Student: The target is a DUF4417 domain-containing protein from Bifidobacterium, with this sequence: MPNRSNIADDGFAPWLLEGATLDHGYPCIDPLPSTVPMPHNLVPFSKRNTVTNRRAFIHFYEDDTRFRALAANPDRYLPKLQEFEGVIAPDFSLYWGAPEPVLQGNVYRSRVIGHYLQRSGLPVVPNIRWGDERTFDFCFRGVAQHCMVAVSTIGCIASRKEKQLFARGLEAMMSTLEPSRVIVNGPMPAEVFGRYWDDAEFRTYPAWTRRMKECSYGHR

The starting design is a 65-residue minibinder: MKEYIVKVKNEDLTREEANRLMEDYKPFQIYKEDGLMYFYVTEEDLEAFVRRLRELGAEPEVRRA

Folding the sequences together gives this model.
Amino acid sequence: MPNRSNIADDGFAPWLLEGATLDHGYPCIDPLPSTVPMPHNLVPFSKRNTVTNRRAFIHFYEDDTRFRALAANPDRYLPKLQEFEGVIAPDFSLYWGAPEPVLQGNVYRSRVIGHYLQRSGLPVVPNIRWGDERTFDFCFRGVAQHCMVAVSTIGCIASRKEKQLFARGLEAMMSTLEPSRVIVNGPMPAEVFGRYWDDAEFRTYPAWTRRMKECSYGHR
Amino acid sequence: MKEYIVKVKNEDLTREEANRLMEDYKPFQIYKEDGLMYFYVTEEDLEAFVRRLRELGAEPEVRRA
């Protein structure tokens, strides 16, 4: 039995890469088949133990400290994650002003953990996160075109400047990946998304477990 | 809870009208296929959404999701 208690401080652990195809050094997450429906609901990882309706994907659109333990030892959480429909790959912060190799490393970490979870039998949706325009050269690596992907608008579209920055990354994602289906964690204002309604299927999910409560209430 | 799919002919709505519907009635899912536009709404929002579509001159068809 391998003891995989910790990933090294730089995020590298060879066992995470096992079986990976690499796209310019980034592990690939295979697309979910078109027959897999969009998630019924989204549940943050931090609420994995308290939610009652597990017909949902786990997401990581929360403070990095809330999933640090998963990032350090993802195999420890496989039994819990397997109780859900699937996961969206981890969302490591791309801090404004950080050196480019740090940003590249955080994209790498999302891909390698997502790959590991997928190889372990979970349905996985790639998380697409961008920073400034420097990140457009690498933040889409390891992700197939024409598939289901996930983004979050939480904390990213409150002001006009934030909407403009988000819109530039969205344009880059839509042109680079041409996704067929887009999970949106949080609001999807038409000012930002409206030019793309013809290009993909979009579904917004509340930032909290509201949709999961509604599904649980309607269950008989 | 109950969710519904509302479809309209794409030609019956301008992009601006579709964007306004998305803002005012907040369908949670949207796509276009074969000249039709599909909106997913909860049962709570369904009546108002359909009424607005008819006011815009569209002919919505509704089915349970």

How does it sit on the target?

Tutor: All the structures and binding effects we discuss are computed, not measured. The binder's second strand pairs with a target strand, with backbone hydrogen bonds from binder F28 and I30 to target T204 and F202. Alongside, the binder's first helix rests against target A190 and W197. Each round makes one swap in the parent sequence, the best design so far.

Student: Binder Y31, on the second strand, lies against target E201. Does Y31R leave binding better or worse?

Tutor: Better, by prediction, so it enters the parent sequence. Arginine also lies against E201, and its positive charge probably suits that acidic neighbour.

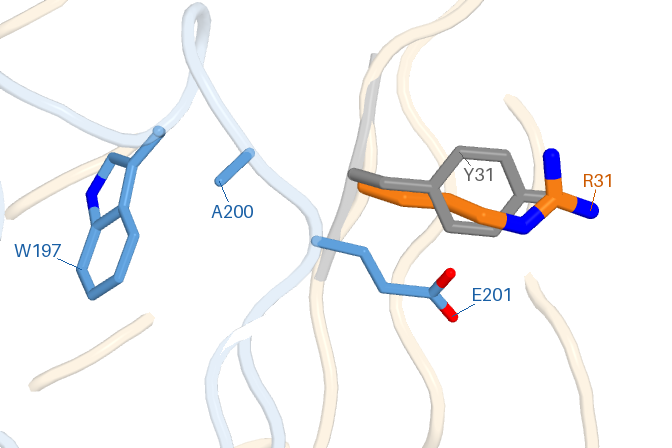
Y31R near target W197, A200 and E201, with the old side chain gray, the new one orange and target residues blue. Throughout, dashed lines are the polar contacts of just the one model drawn; some don't hold up in repeat predictions, and the text doesn't count them.

Student: In the first helix, binder E23 touches target A190 and hydrogen-bonds to its backbone. Does E23D improve complementarity?

Tutor: Yes, predicted binding improves greatly, and D23 is carried forward. Aspartate keeps both contacts, while binder K32 gains one with target W197. The shorter side chain may hold the same hydrogen bond with less freedom to lose.

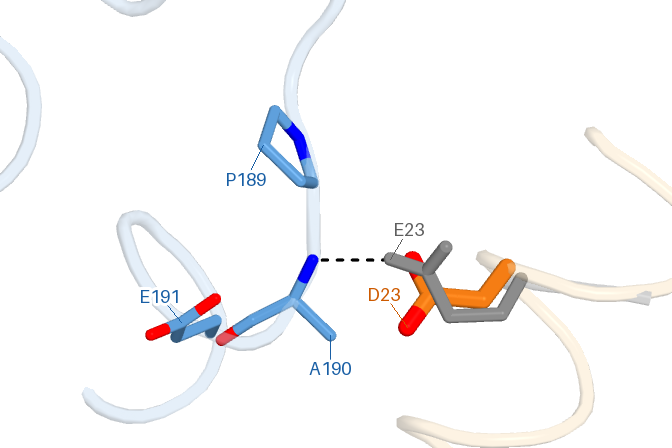
E23D beside target P189, A190 and E191.

Student: Binder Q29, on the second strand, hydrogen-bonds to target E201 and R203. Would ordering Q29E give me a better binder?

Tutor: No, a far worse one is expected. The model cannot place this variant reliably, so there are no contacts to interpret. Repulsion from E201 is a plausible cause.

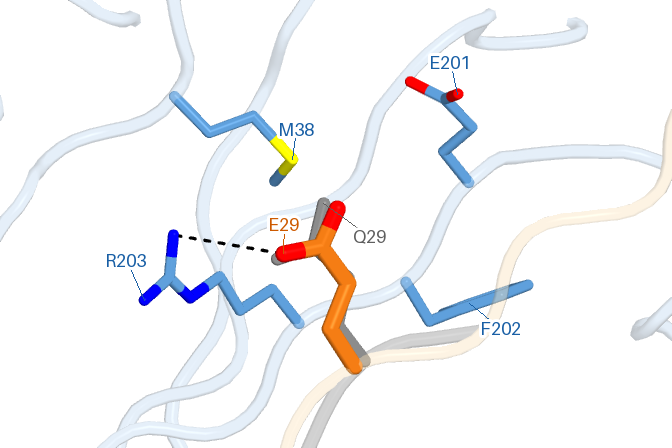
Q29E with target M38, E201, F202 and R203.

Student: Binder R31 rests against target E201. Tell me whether R31H binds better or worse than the parent sequence.

Tutor: Worse, in the prediction. Histidine still meets E201, but binder K32 loses target W197. Being mostly uncharged, like the original tyrosine, histidine probably attracts the glutamate less than arginine does.

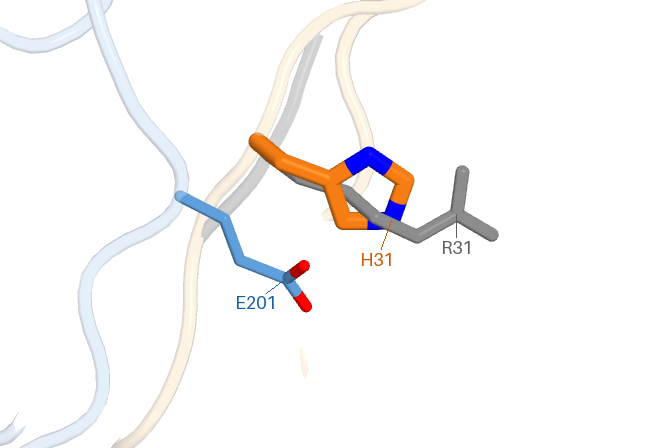
R31H next to target E201.

Student: Binder Y40, on the third strand, only grazes target E201. Does Y40N improve the fit?

Tutor: No, modelled binding worsens sharply. Asparagine has no lasting target contact, although binder E3 gains a salt bridge to target R203. The contacts don't explain the loss; perhaps the ring supports the binder's own sheet.

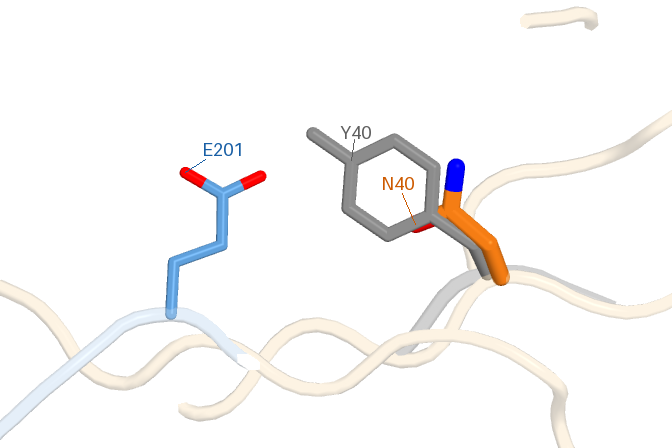
Y40N and target E201.

Student: Back to binder Q29, with its hydrogen bonds to target E201 and R203. Would Q29R be a better binder to order?

Tutor: No, it is predicted to be worse. Arginine forms a salt bridge with E201 but lies against the positive R203, and repulsion may outweigh the gain. Binder F28 also loses contact with R203, and binder K32 with target W197.

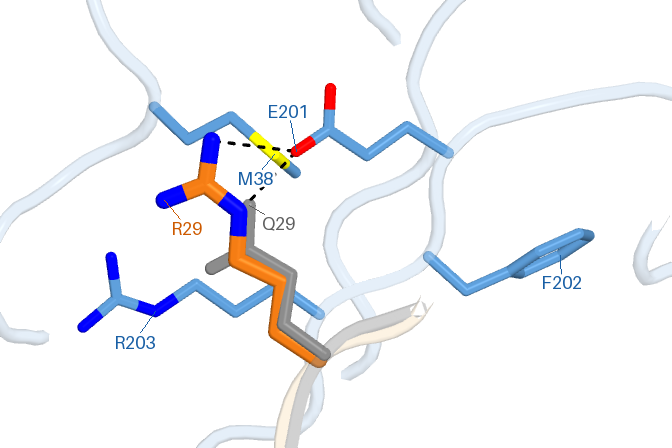
Q29R among target M38, E201, F202 and R203.

Student: On the second strand, binder K32 touches target W197 and D198 and forms a salt bridge with the latter. Is binding better or worse with K32F?

Tutor: Worse, as computed. Phenylalanine touches both residues but cannot pair with the aspartate's charge, which suggests that the salt bridge matters.

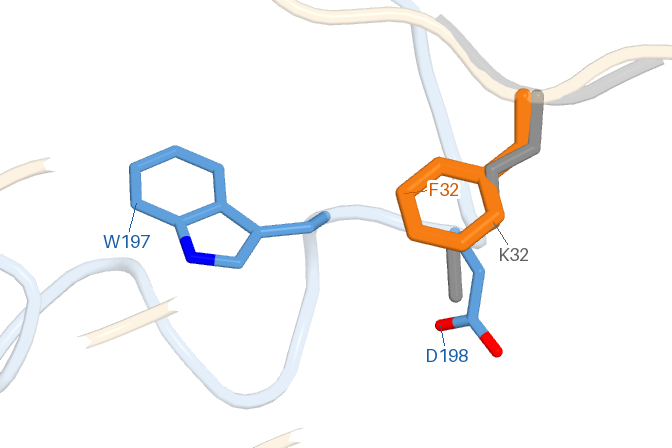
K32F beside target W197 and D198.

Student: Does Q29K improve complementarity where the binder's glutamine links target E201 and R203?

Tutor: No, predicted binding falls a long way. Lysine contacts both and forms a salt bridge with E201, but the hydrogen bond to R203 goes, as does binder K32's contact with target W197. A charge of either sign seems poorly suited between these oppositely charged neighbours.

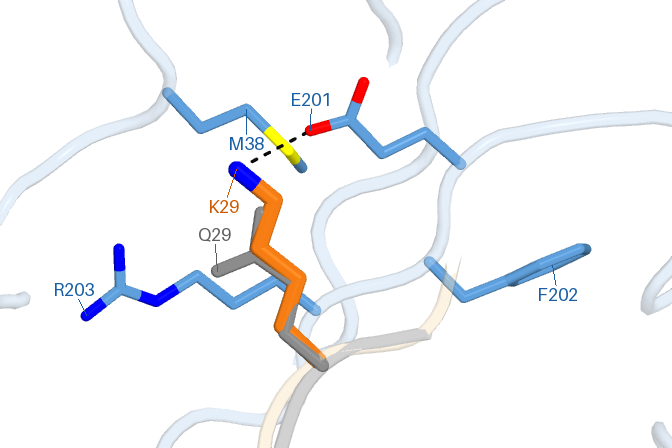
Q29K with target M38, E201, F202 and R203.

Student: In the parent sequence, R15 of the first helix hydrogen-bonds to the backbone of target R195 and forms a salt bridge with target D198. Would ordering R15E get me a better binder?

Tutor: No, a much worse one, by prediction. Glutamate loses both interactions and merely brushes target G194 and R195. It cannot donate that hydrogen bond, and D198 probably repels it.

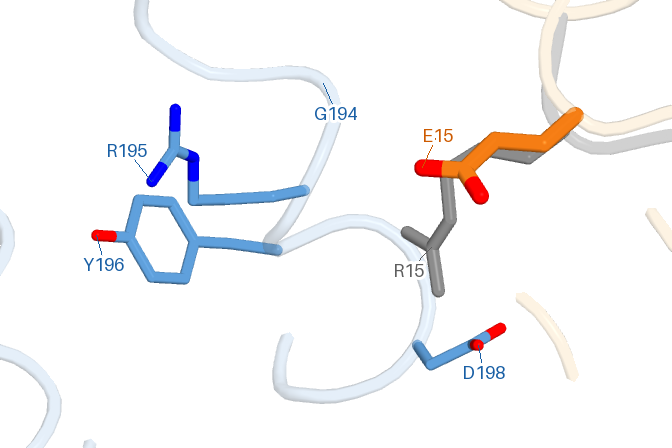
R15E near target G194, R195, Y196 and D198.

Student: Binder A18, in the first helix, makes no consistent target contact. Tell me whether A18I helps or hurts binding.

Tutor: It helps predicted binding, and joins the parent sequence. Isoleucine reaches target W197, although binder K32 loses touch with that residue. The larger hydrophobic side chain likely covers ring surface that alanine cannot reach.

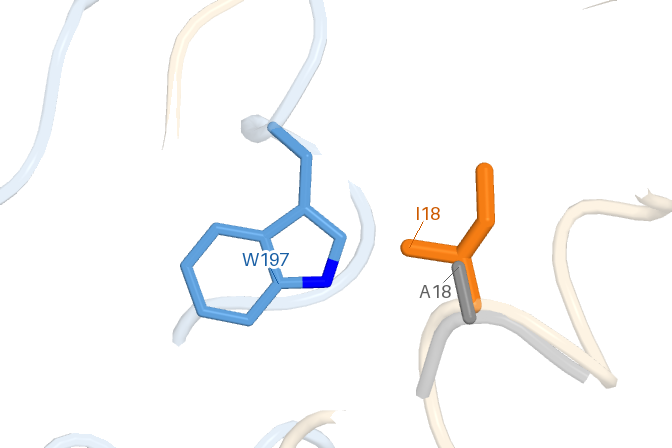
A18I and target W197.

Student: Binder E44, in the second helix, skims target R220. Does E44W improve the interface?

Tutor: No, computed binding is about unchanged, so E44 stays. Tryptophan settles against R220, but that contact apparently brings little net benefit.

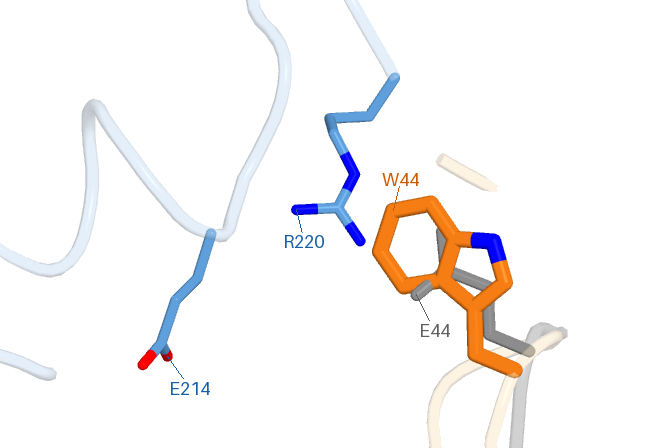
E44W near target E214 and R220.

Student: Binder P27 sits in a loop, in faint contact with target M188 and T204. Would P27F be a better one to order?

Tutor: No, it is expected to bind far worse. Phenylalanine retains only a light touch on T204. Such marginal contacts explain little; proline's rigidity may shape the loop leading into the pairing strand.

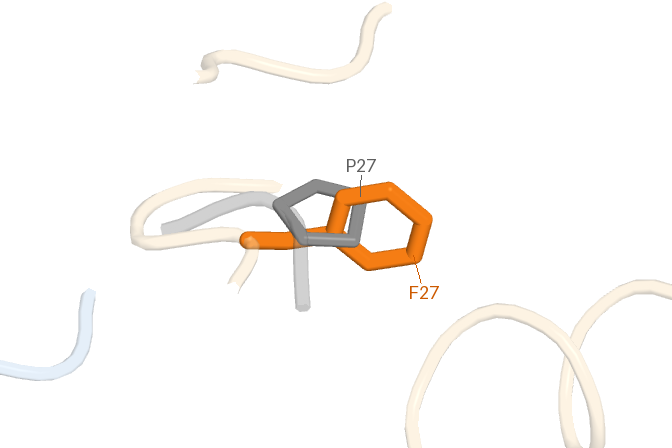
P27F, with no target residue close enough to be drawn.

Student: Binder Y40 still just brushes target E201. With I18 in the parent sequence, is Y40N better or worse?

Tutor: Worse again in the prediction. Asparagine still makes no stable target contact. A loss in both backgrounds fits a structural role for tyrosine, without proving one.

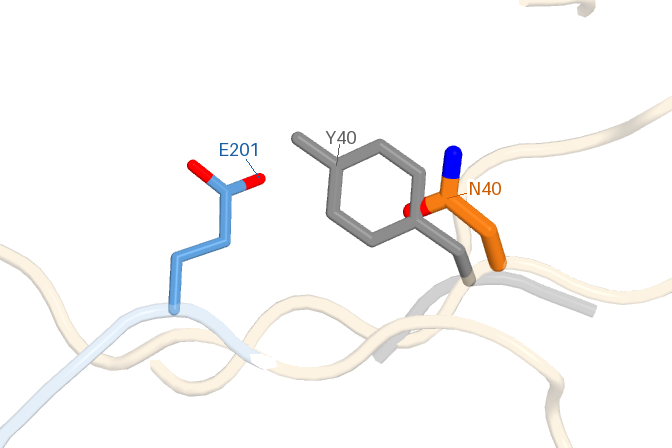
Y40N in the I18 background, with target E201.

Student: Binder Q29 now lies against both target E201 and R203, hydrogen-bonding to each. Does Q29V make a closer match?

Tutor: No, modelled binding drops steeply. Valine touches both but hydrogen-bonds to neither, and binder R31 loses the salt bridge it makes to E201 in the parent sequence. Being uncharged is apparently not enough here.

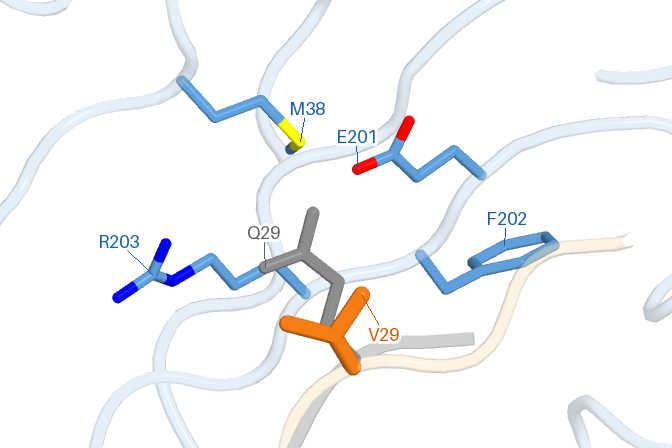
Q29V among target M38, E201, F202 and R203.

Student: Binder M22, in the first helix, leans on target W197. Would ordering M22I improve on what I have?

Tutor: No, the prediction is a far worse binder. Isoleucine still meets W197, and binder I30 gains contact with target M188, but binder I18 loses W197. Branching near the backbone may disturb packing that flexible methionine allows.

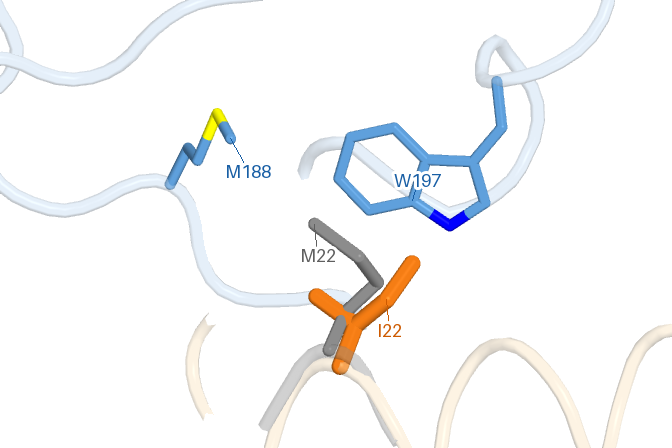
M22I beside target M188 and W197.

Student: Binder F28, on the second strand, lies against target R203 and pairs with the backbone of target T204. Does F28Y bind better or worse?

Tutor: Neither; predicted binding looks about equal, and F28 stays. Tyrosine keeps both contacts, while binder R15 gains a hydrogen bond to the backbone of target R195. The added hydroxyl seems simply to be tolerated.

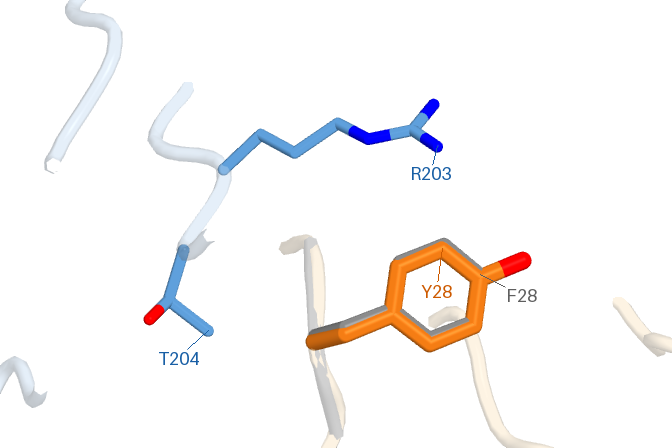
F28Y next to target R203 and T204.

Student: Does Q29Y improve complementarity over the binder's glutamine and its hydrogen bonds to target E201 and R203?

Tutor: No, computed binding is essentially unchanged, so Q29 stays. Tyrosine touches both, hydrogen-bonds to E201 and reaches target M38. That extra packing may offset losing the R203 hydrogen bond and binder R31's salt bridge to E201.

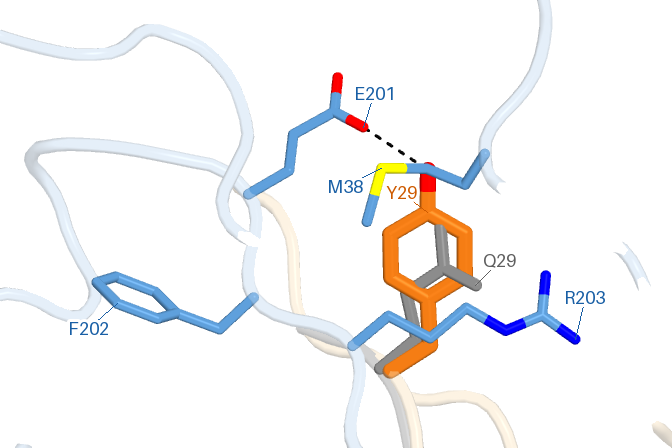
Q29Y with target M38, E201, F202 and R203.

Student: Which design comes out best overall?

Tutor: The one carrying Y31R, E23D and A18I. Its interface is modelled with confidence, and it is predicted to bind far better than the start: MKEYIVKVKNEDLTREEINRLMDDYKPFQIRKEDGLMYFYVTEEDLEAFVRRLRELGAEPEVRRA

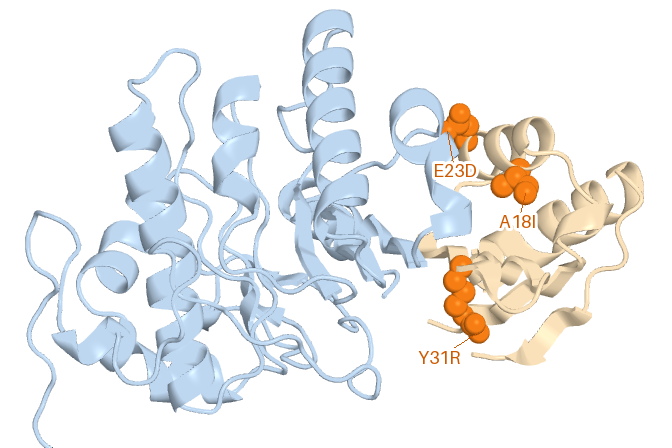
The whole final complex, with the target pale blue, the binder pale orange and side chains that differ from the start as orange spheres.

Student: So what does this target want from a binder?

Tutor: The predictions favor a strand paired to the target's through binder F28 and I30, with phenylalanine or tyrosine at 28. They favor positive side chains facing the target's acids: binder R31 at E201, and binder R15 and K32 at D198. Binder position 29, between target E201 and R203, does best with a neutral hydrogen-bonding residue, glutamine or tyrosine.

Around target W197, they favor hydrophobic cover from binder I18, M22 and I30. Binder N19 hydrogen-bonds to that tryptophan, though neither N19 nor I30 is varied here. At binder position 23, aspartate suits the backbone of target A190 better than glutamate does.

In the binder, they argue against a charge or valine at 29, glutamate at 15, histidine at 31, phenylalanine at 32 and isoleucine at 22. They also favor keeping binder P27 and Y40, which hardly meet the target yet may hold the binder in shape.